User: A tryptophan sits among valines, isoleucines and prolines on a DUF427 domain-containing protein from Maritalea. How does this nanobody engage that site?

Target: MINDIAPNARSVFADAIVRNPRNRDHYMHIQPVGVLVEIYVVDELIAQSEQAVWLQETGKTIYPPRIYLPKTDLRQELSVLDKKTHCPLKGDASYYSYYGKEIAWSYDIPFNFARTIKGLVSYWPERVRMEIGV

Starting nanobody: QVQLQESGGGLVQAGGSLRLSCAASGRISINYLIGWFRQAPGKEREFVAAVYYFPGNTYNADSVKGRFTISRDNAKNTVSLQMNSLKPEDTAVYYCAAGVMRRGDEFEPAYWGQGTQVTVSS

Computed backbone of the complex, before any changes:
Amino acid sequence: MINDIAPNARSVFADAIVRNPRNRDHYMHIQPVGVLVEIYVVDELIAQSEQAVWLQETGKTIYPPRIYLPKTDLRQELSVLDKKTHCPLKGDASYYSYYGKEIAWSYDIPFNFARTIKGLVSYWPERVRMEIGV
Amino acid sequence: QVQLQESGGGLVQAGGSLRLSCAASGRISINYLIGWFRQAPGKEREFVAAVYYFPGNTYNADSVKGRFTISRDNAKNTVSLQMNSLKPEDTAVYYCAAGVMRRGDEFEPAYWGQGTQVTVSS
């Protein structure tokens, strides 16, 4: 019920730890970036958002942090790939390409306990350039 | 065209401190780390420390943990390495570098500075 709040409620819930209920050592912190973030492929703007979040995941190790932007802030259409992966914390991931290269993923139907990432897209750091906008 | 410029190297006695600085110019992707490698004569270049722009996570080589502190000033676009309790084994050319973290915690630099000499005397 209370968990039906829109995915962009990160300003209130972004500081919360989201835990895998079946593995307490597997969790993530989500917090706002707090500034305008821009995603580029070469010199083309792909996405632009003031509502980007950091996601810091911890499992057996601490993972590199990832930036997620709302899918509604995409400025270009991405192609859906026939690739799926599963995360026991987040759910099933969908993957996306641009100009024939896989650049992004999302969790469109995450587990209920991880619903804060619903509608967010993240990008491979070696496939895009991320900048602070002015 | 990203440029990295180191400063703050020099001669110091063992047990002393130095602070290195790296000024970054150009547009570096904010998901890049900026950090430091060092190379002693006759040895391979080795990782020292690195820091993310957000949320500011830091990484340190085991050999410098507790002695070196890396920090970043995003407003000035500079990265600093505070080096305390210096030992003769810390003598090296220190290079600023920027790049991505690969899986398995491997920092992969894409940009390098020209280096600054640090010499620690006995």

Reply: All structures and binding outcomes here are predictions, with no measurements behind them. Numbering runs sequentially along each chain, not by an antibody scheme.

The tryptophan, target W54, meets F54 and P55 of the binder's CDR2 loop. In CDR1, I30 lies among target V37, I67, M130 and I132, while R27 forms a salt bridge with target E131. CDR3 covers target loop residues P64, P125 and E126.

User: Is the mutant with N to R at position 31 and R to K at position 102 an upgrade or a downgrade?

Reply: A predicted downgrade. Originally, binder N31 rests on target P125 and M130, and binder R102 pairs with target E126. The mutant has no reliable placement, and neither replacement can be blamed alone. The parent sequence, meaning the best design so far, changes only when a mutant improves on it.

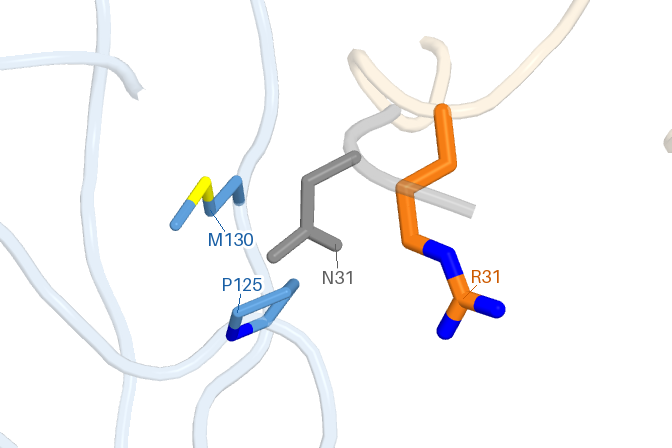
N to R at position 31, with the old side chain gray, the new one orange, and target P125 and M130 blue. In every panel, a dashed line is a polar contact in that particular model; some don't hold up in repeat predictions, and the text doesn't count them.

User: Is F to Y at position 54 a stronger or weaker binder than the parent sequence?

Reply: Weaker, by prediction. Binder F54 nestles against target V33, W54 and I132. Tyrosine adds a hydroxyl to these greasy surroundings, but the mutant's pose is too uncertain to reveal a cause.

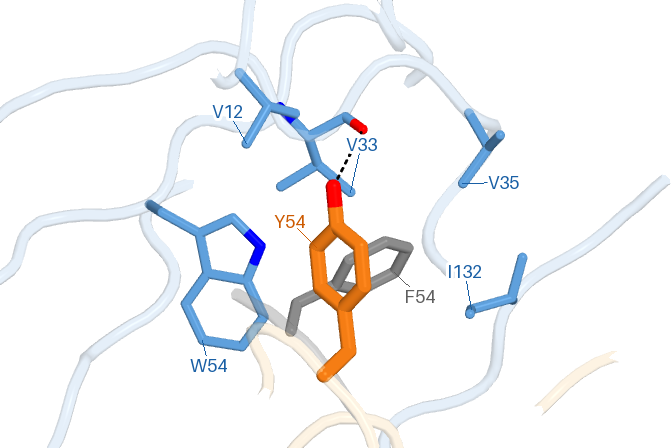
F to Y at position 54, with target V12, V33, V35, W54 and I132.

User: Explain what F to Y at position 54 plus D to A at position 105 does to binding.

Reply: It enhances predicted binding, and both replacements carry forward. Binder Y54 keeps the same neighbors and adds a backbone hydrogen bond with target W54. In CDR3, A105 settles on target I62, which aspartate only grazed. The pose shifts, and binder G104 bonds backbone to backbone with I62. Since tyrosine alone fares worse, alanine appears to make the difference, perhaps by removing a charge beside a nonpolar loop.

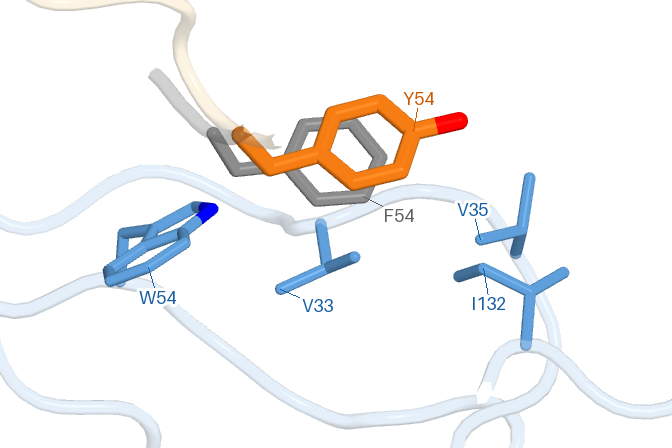
F to Y at position 54, with target V33, V35, W54 and I132.

User: Is R to L at position 102 an upgrade or a downgrade?

Reply: A large computed downgrade. Leucine touches target E126 but cannot form arginine's salt bridge. The bond from binder G104 to target I62 also disappears, so in this parent the arginine may help position CDR3.

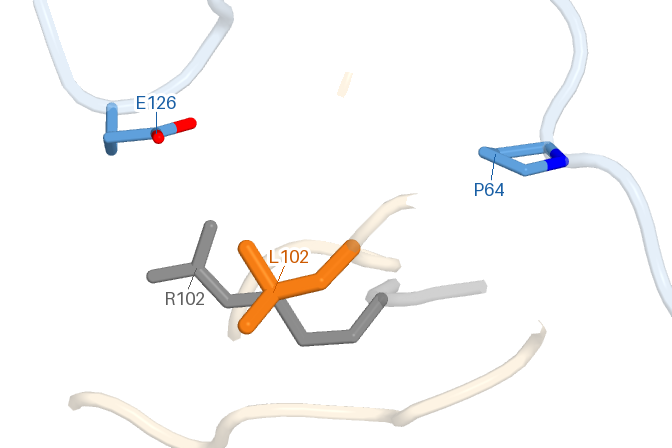
R to L at position 102, with target P64 and E126.

User: Does P to R at position 55 give a stronger or weaker binder?

Reply: Much stronger, as modelled, and this becomes the parent sequence. Proline touches only target W54, whereas arginine lies along target W54 and P65 and hydrogen bonds to Q31 and Q56. Its long stem probably suits the rings while its polar tip reaches the glutamines. The pose shifts too. Binder S29 trades a hydrogen bond with target M130 for one with E131, binder R27 bonds to the backbone of target I132, and binder I30 reaches target V33.

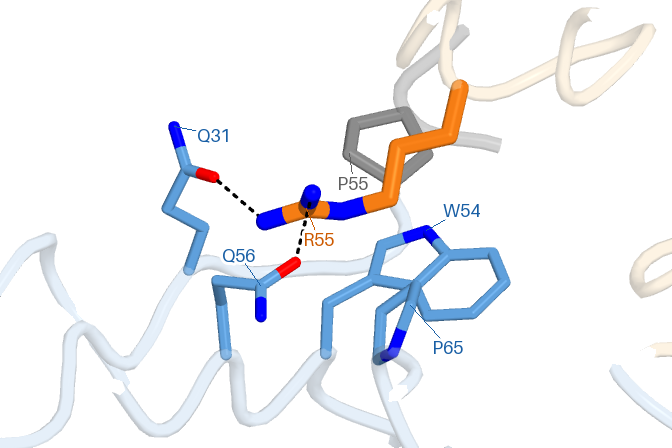
P to R at position 55, with target Q31, W54, Q56 and P65.

User: What does S to D at position 29, together with N to P at position 31, do to binding?

Reply: It severely impairs predicted binding. In the parent, binder S29 bonds to target E131 and binder N31 touches target M130, but the mutant has no dependable pose. Aspartate could repel E131 and proline could distort CDR1, though this pair cannot separate those effects.

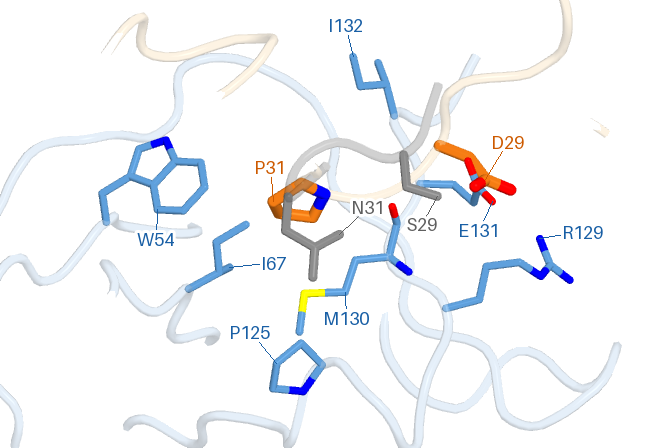
S to D at position 29 and N to P at position 31, laid onto the parent's pose, with target residues including P125, M130 and E131.

User: Is R to D at position 103 an upgrade or a downgrade?

Reply: A steep downgrade in the predictions. Binder R103 leans on target W124, and the mutant cannot be placed with confidence. Arginine suits an aromatic surface, whereas aspartate is short and might be repelled by nearby target E126.

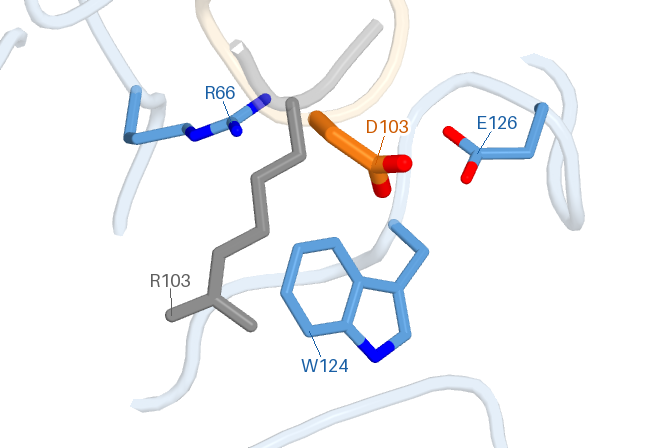
R to D at position 103, laid onto the parent's pose, with target R66, W124 and E126.

User: On the current parent sequence, is R to L at position 102 stronger or weaker?

Reply: Neither; it is predicted to be about on par, so arginine stays. Leucine again keeps contact with target E126 without the salt bridge, and binder I30 loses target V33. The same replacement is costly before binder R55 arrives, which suggests that the new CDR2 contacts and shifted pose reduce reliance on this bridge.

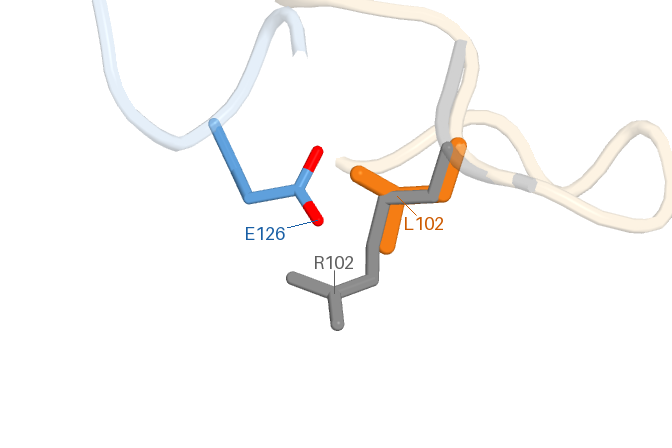
R to L at position 102, with target E126.

User: Explain what A to L at position 105 does to binding.

Reply: It enhances modelled binding and is carried forward. Alanine contacts target I62, while leucine rests on P64 in the same target loop. The larger nonpolar side chain plausibly covers this surface better.

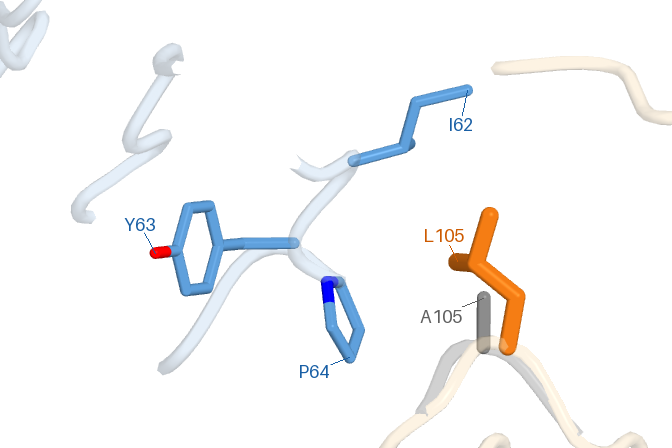
A to L at position 105, with target I62, Y63 and P64.

User: Is M to F at position 101 an upgrade or a downgrade?

Reply: An expected downgrade. Both side chains touch target P64, but the backbone hydrogen bond between binder M101 and target R66 is lost. Flexible methionine may allow a CDR3 geometry that the rigid ring does not.

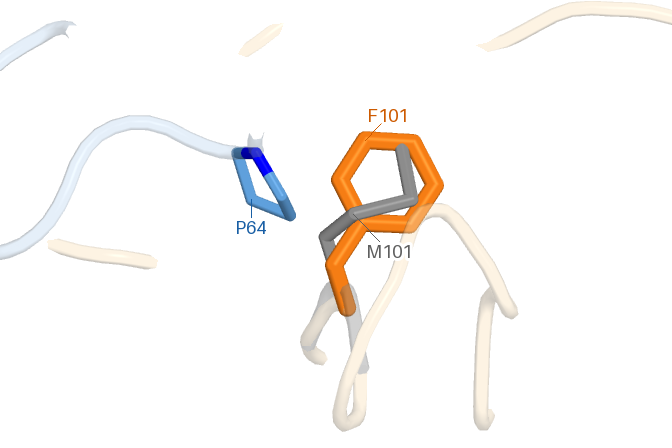
M to F at position 101, with target P64.

User: Is the mutant with R to P at position 55 and V to I at position 100 stronger or weaker?

Reply: Far weaker, by prediction. Proline retains target W54 but gives up Q31, Q56 and P65, and CDR1 slips back toward its earlier contacts. Binder I100 touches target P125 and E126 just as valine does. The earlier gain from arginine makes its removal the likelier cause, although isoleucine's own effect is unknown.

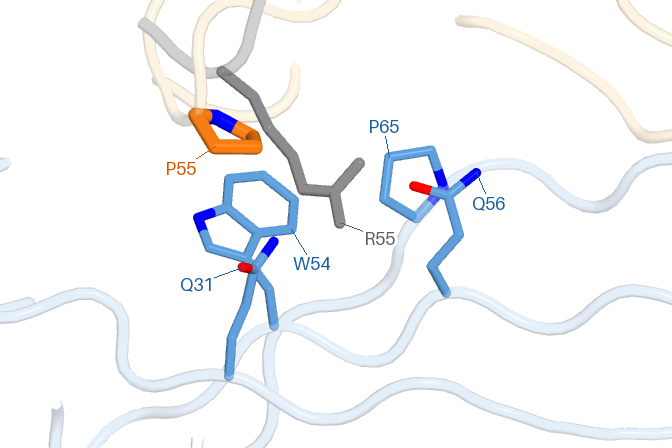
R to P at position 55, with target Q31, W54, Q56 and P65.

User: What does L to G at position 105 do to binding?

Reply: It impairs computed binding. Glycine hardly reaches target P64, where leucine sits. Elsewhere, binder I30 loses target V33, and binder R103 approaches the similarly charged target K83. Lost nonpolar contact and a looser loop may both contribute.

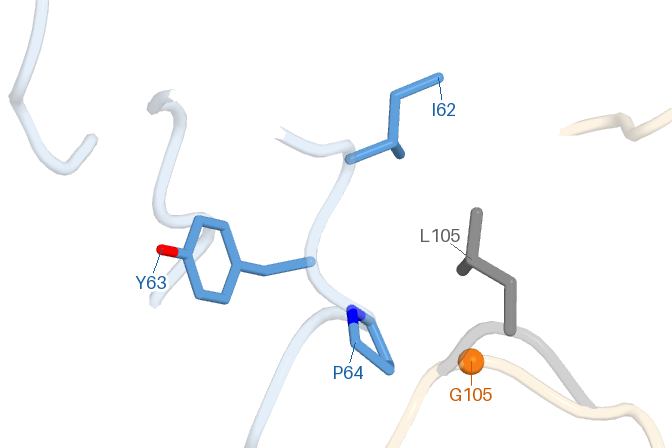
L to G at position 105, with target I62, Y63 and P64.

User: Is S to D at position 29, on its own, an upgrade or a downgrade?

Reply: A major predicted downgrade. Serine hydrogen bonds to target E131, while the aspartate mutant finds no trustworthy pose. Repulsion between the acids is plausible, as is a poor fit. Either way, the damage does not require proline at binder position 31.

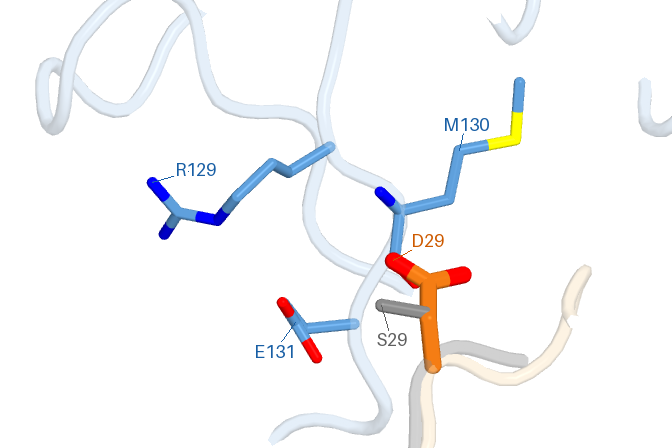
S to D at position 29, laid onto the parent's pose, with target R129, M130 and E131.

User: Is Y to F at position 52 stronger or weaker than the parent sequence?

Reply: Neither; predicted binding is about level, and tyrosine stays. Phenylalanine keeps this CDR2 contact with target P65 and adds target W54. New contacts elsewhere, with target M1 and I5, bring no clear benefit. The hydroxyl appears dispensable.

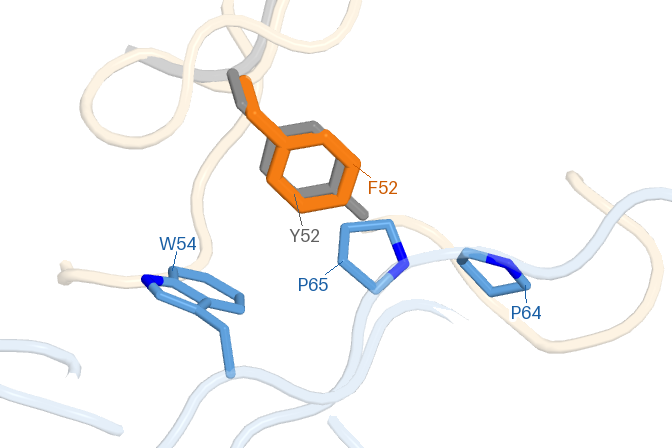
Y to F at position 52, with target W54, P64 and P65.

User: Explain what Y to L at position 52 does to binding.

Reply: It greatly impairs modelled binding. Leucine touches target W54 and P65 as phenylalanine does, so those contacts do not explain the loss. However, binder S29 and I30 lose target E131 and V33, respectively. A flat aromatic ring may seat the binder in a way that a branched chain cannot.

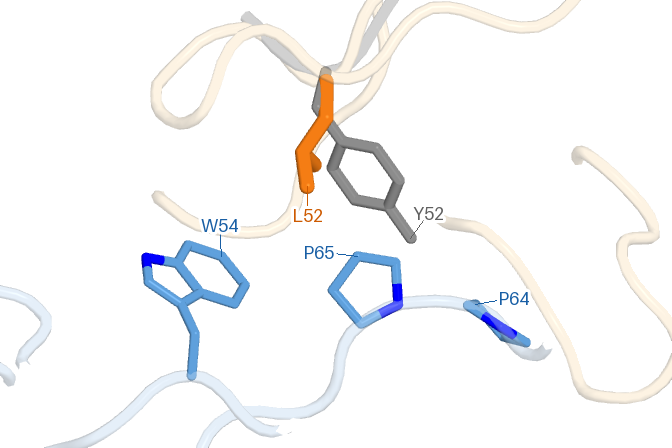
Y to L at position 52, with target W54, P64 and P65.

User: Is Y to M at position 59 an upgrade or a downgrade?

Reply: A large downgrade, as computed. Binder Y59 in CDR2 only brushes target P65, and methionine makes no lasting contact. Binder I30 also loses target V33, and binder R103 nears target K83. So faint a direct contact hardly explains the drop; tyrosine may instead support the loop's shape.

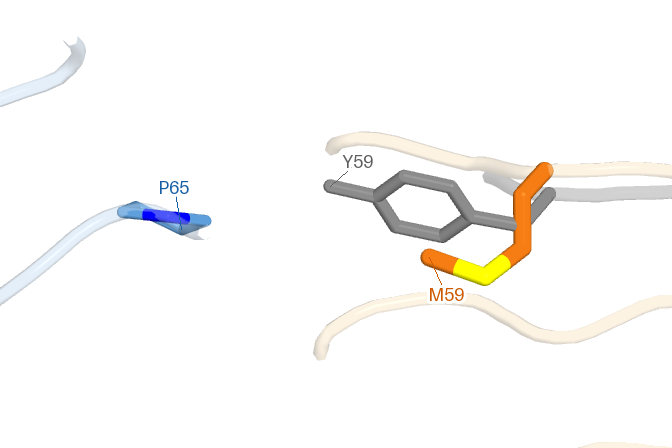
Y to M at position 59, with target P65.

User: Does Y to P at position 52 give a stronger or weaker binder?

Reply: Much weaker, the predictions say. The ring that rests on target P65 is gone, and no convincing pose emerges. Proline also restricts the backbone, which could deform CDR2.

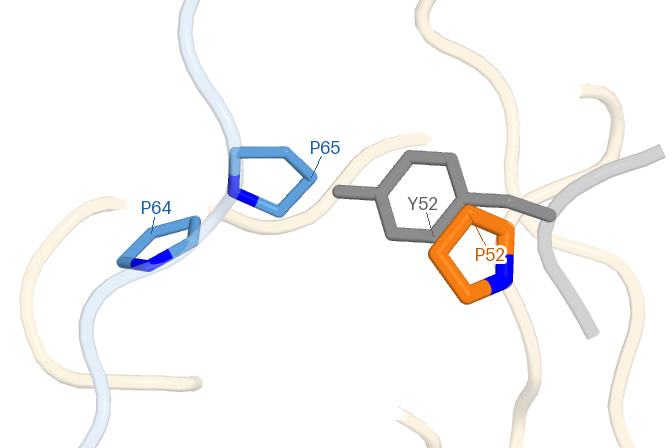
Y to P at position 52, with target P64 and P65.

User: What does S to K at position 29 do to binding?

Reply: It sharply impairs predicted binding. Lysine could in principle pair with serine's partner, target E131, yet the mutant has no reliable placement. With both charges faring badly, this position probably needs a small, neutral side chain.

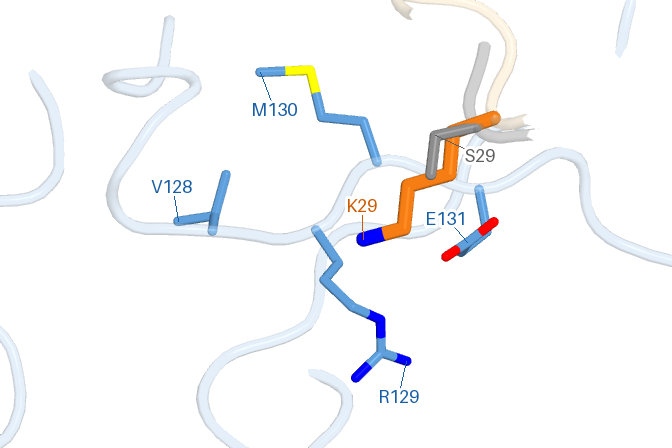
S to K at position 29, laid onto the parent's pose, with target V128, R129, M130 and E131.

User: Which design comes out best overall?

Reply: The one carrying F to Y at position 54, P to R at position 55 and D to L at position 105. It is predicted to bind far better than the start, with a confidently modelled interface.

Its sequence is: QVQLQESGGGLVQAGGSLRLSCAASGRISINYLIGWFRQAPGKEREFVAAVYYYRGNTYNADSVKGRFTISRDNAKNTVSLQMNSLKPEDTAVYYCAAGVMRRGLEFEPAYWGQGTQVTVSS

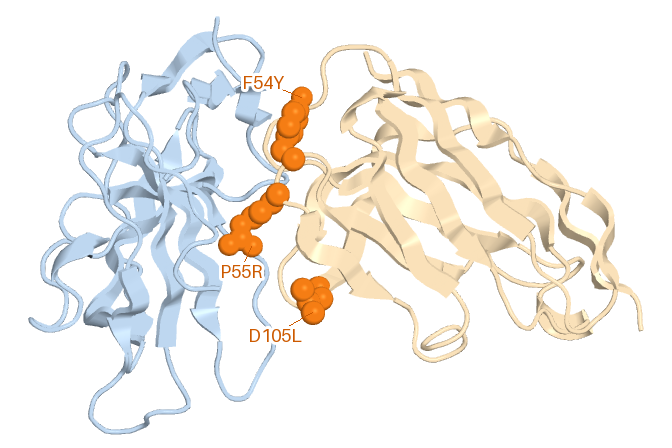
The whole final complex, with the target pale blue, the binder pale orange and the side chains that differ from the start as orange spheres.

User: What does this target want from a binder?

Reply: In CDR2, the predictions favor arginine at position 55, spanning target W54 and P65 to reach Q31 and Q56. They also favor an aromatic ring at binder position 52 and tyrosine at 59. Binder Y54 touches target I132 but shows no benefit by itself.

In CDR1, they favor small, neutral S29 beside target E131. Binder R27 bridges to target E38 and E131, and binder I30 sits among target V33, I67, M130 and I132, though neither position is varied.

In CDR3, they favor leucine at 105 and flexible methionine at 101 against target P64, with arginine at 103 near target W124. The salt bridge from binder R102 to target E126 seems to matter less once binder R55 is present.

The predictions argue against either charge at binder position 29, leucine or proline at 52, proline at 55, methionine at 59, phenylalanine at 101, aspartate at 103, and glycine or aspartate at 105.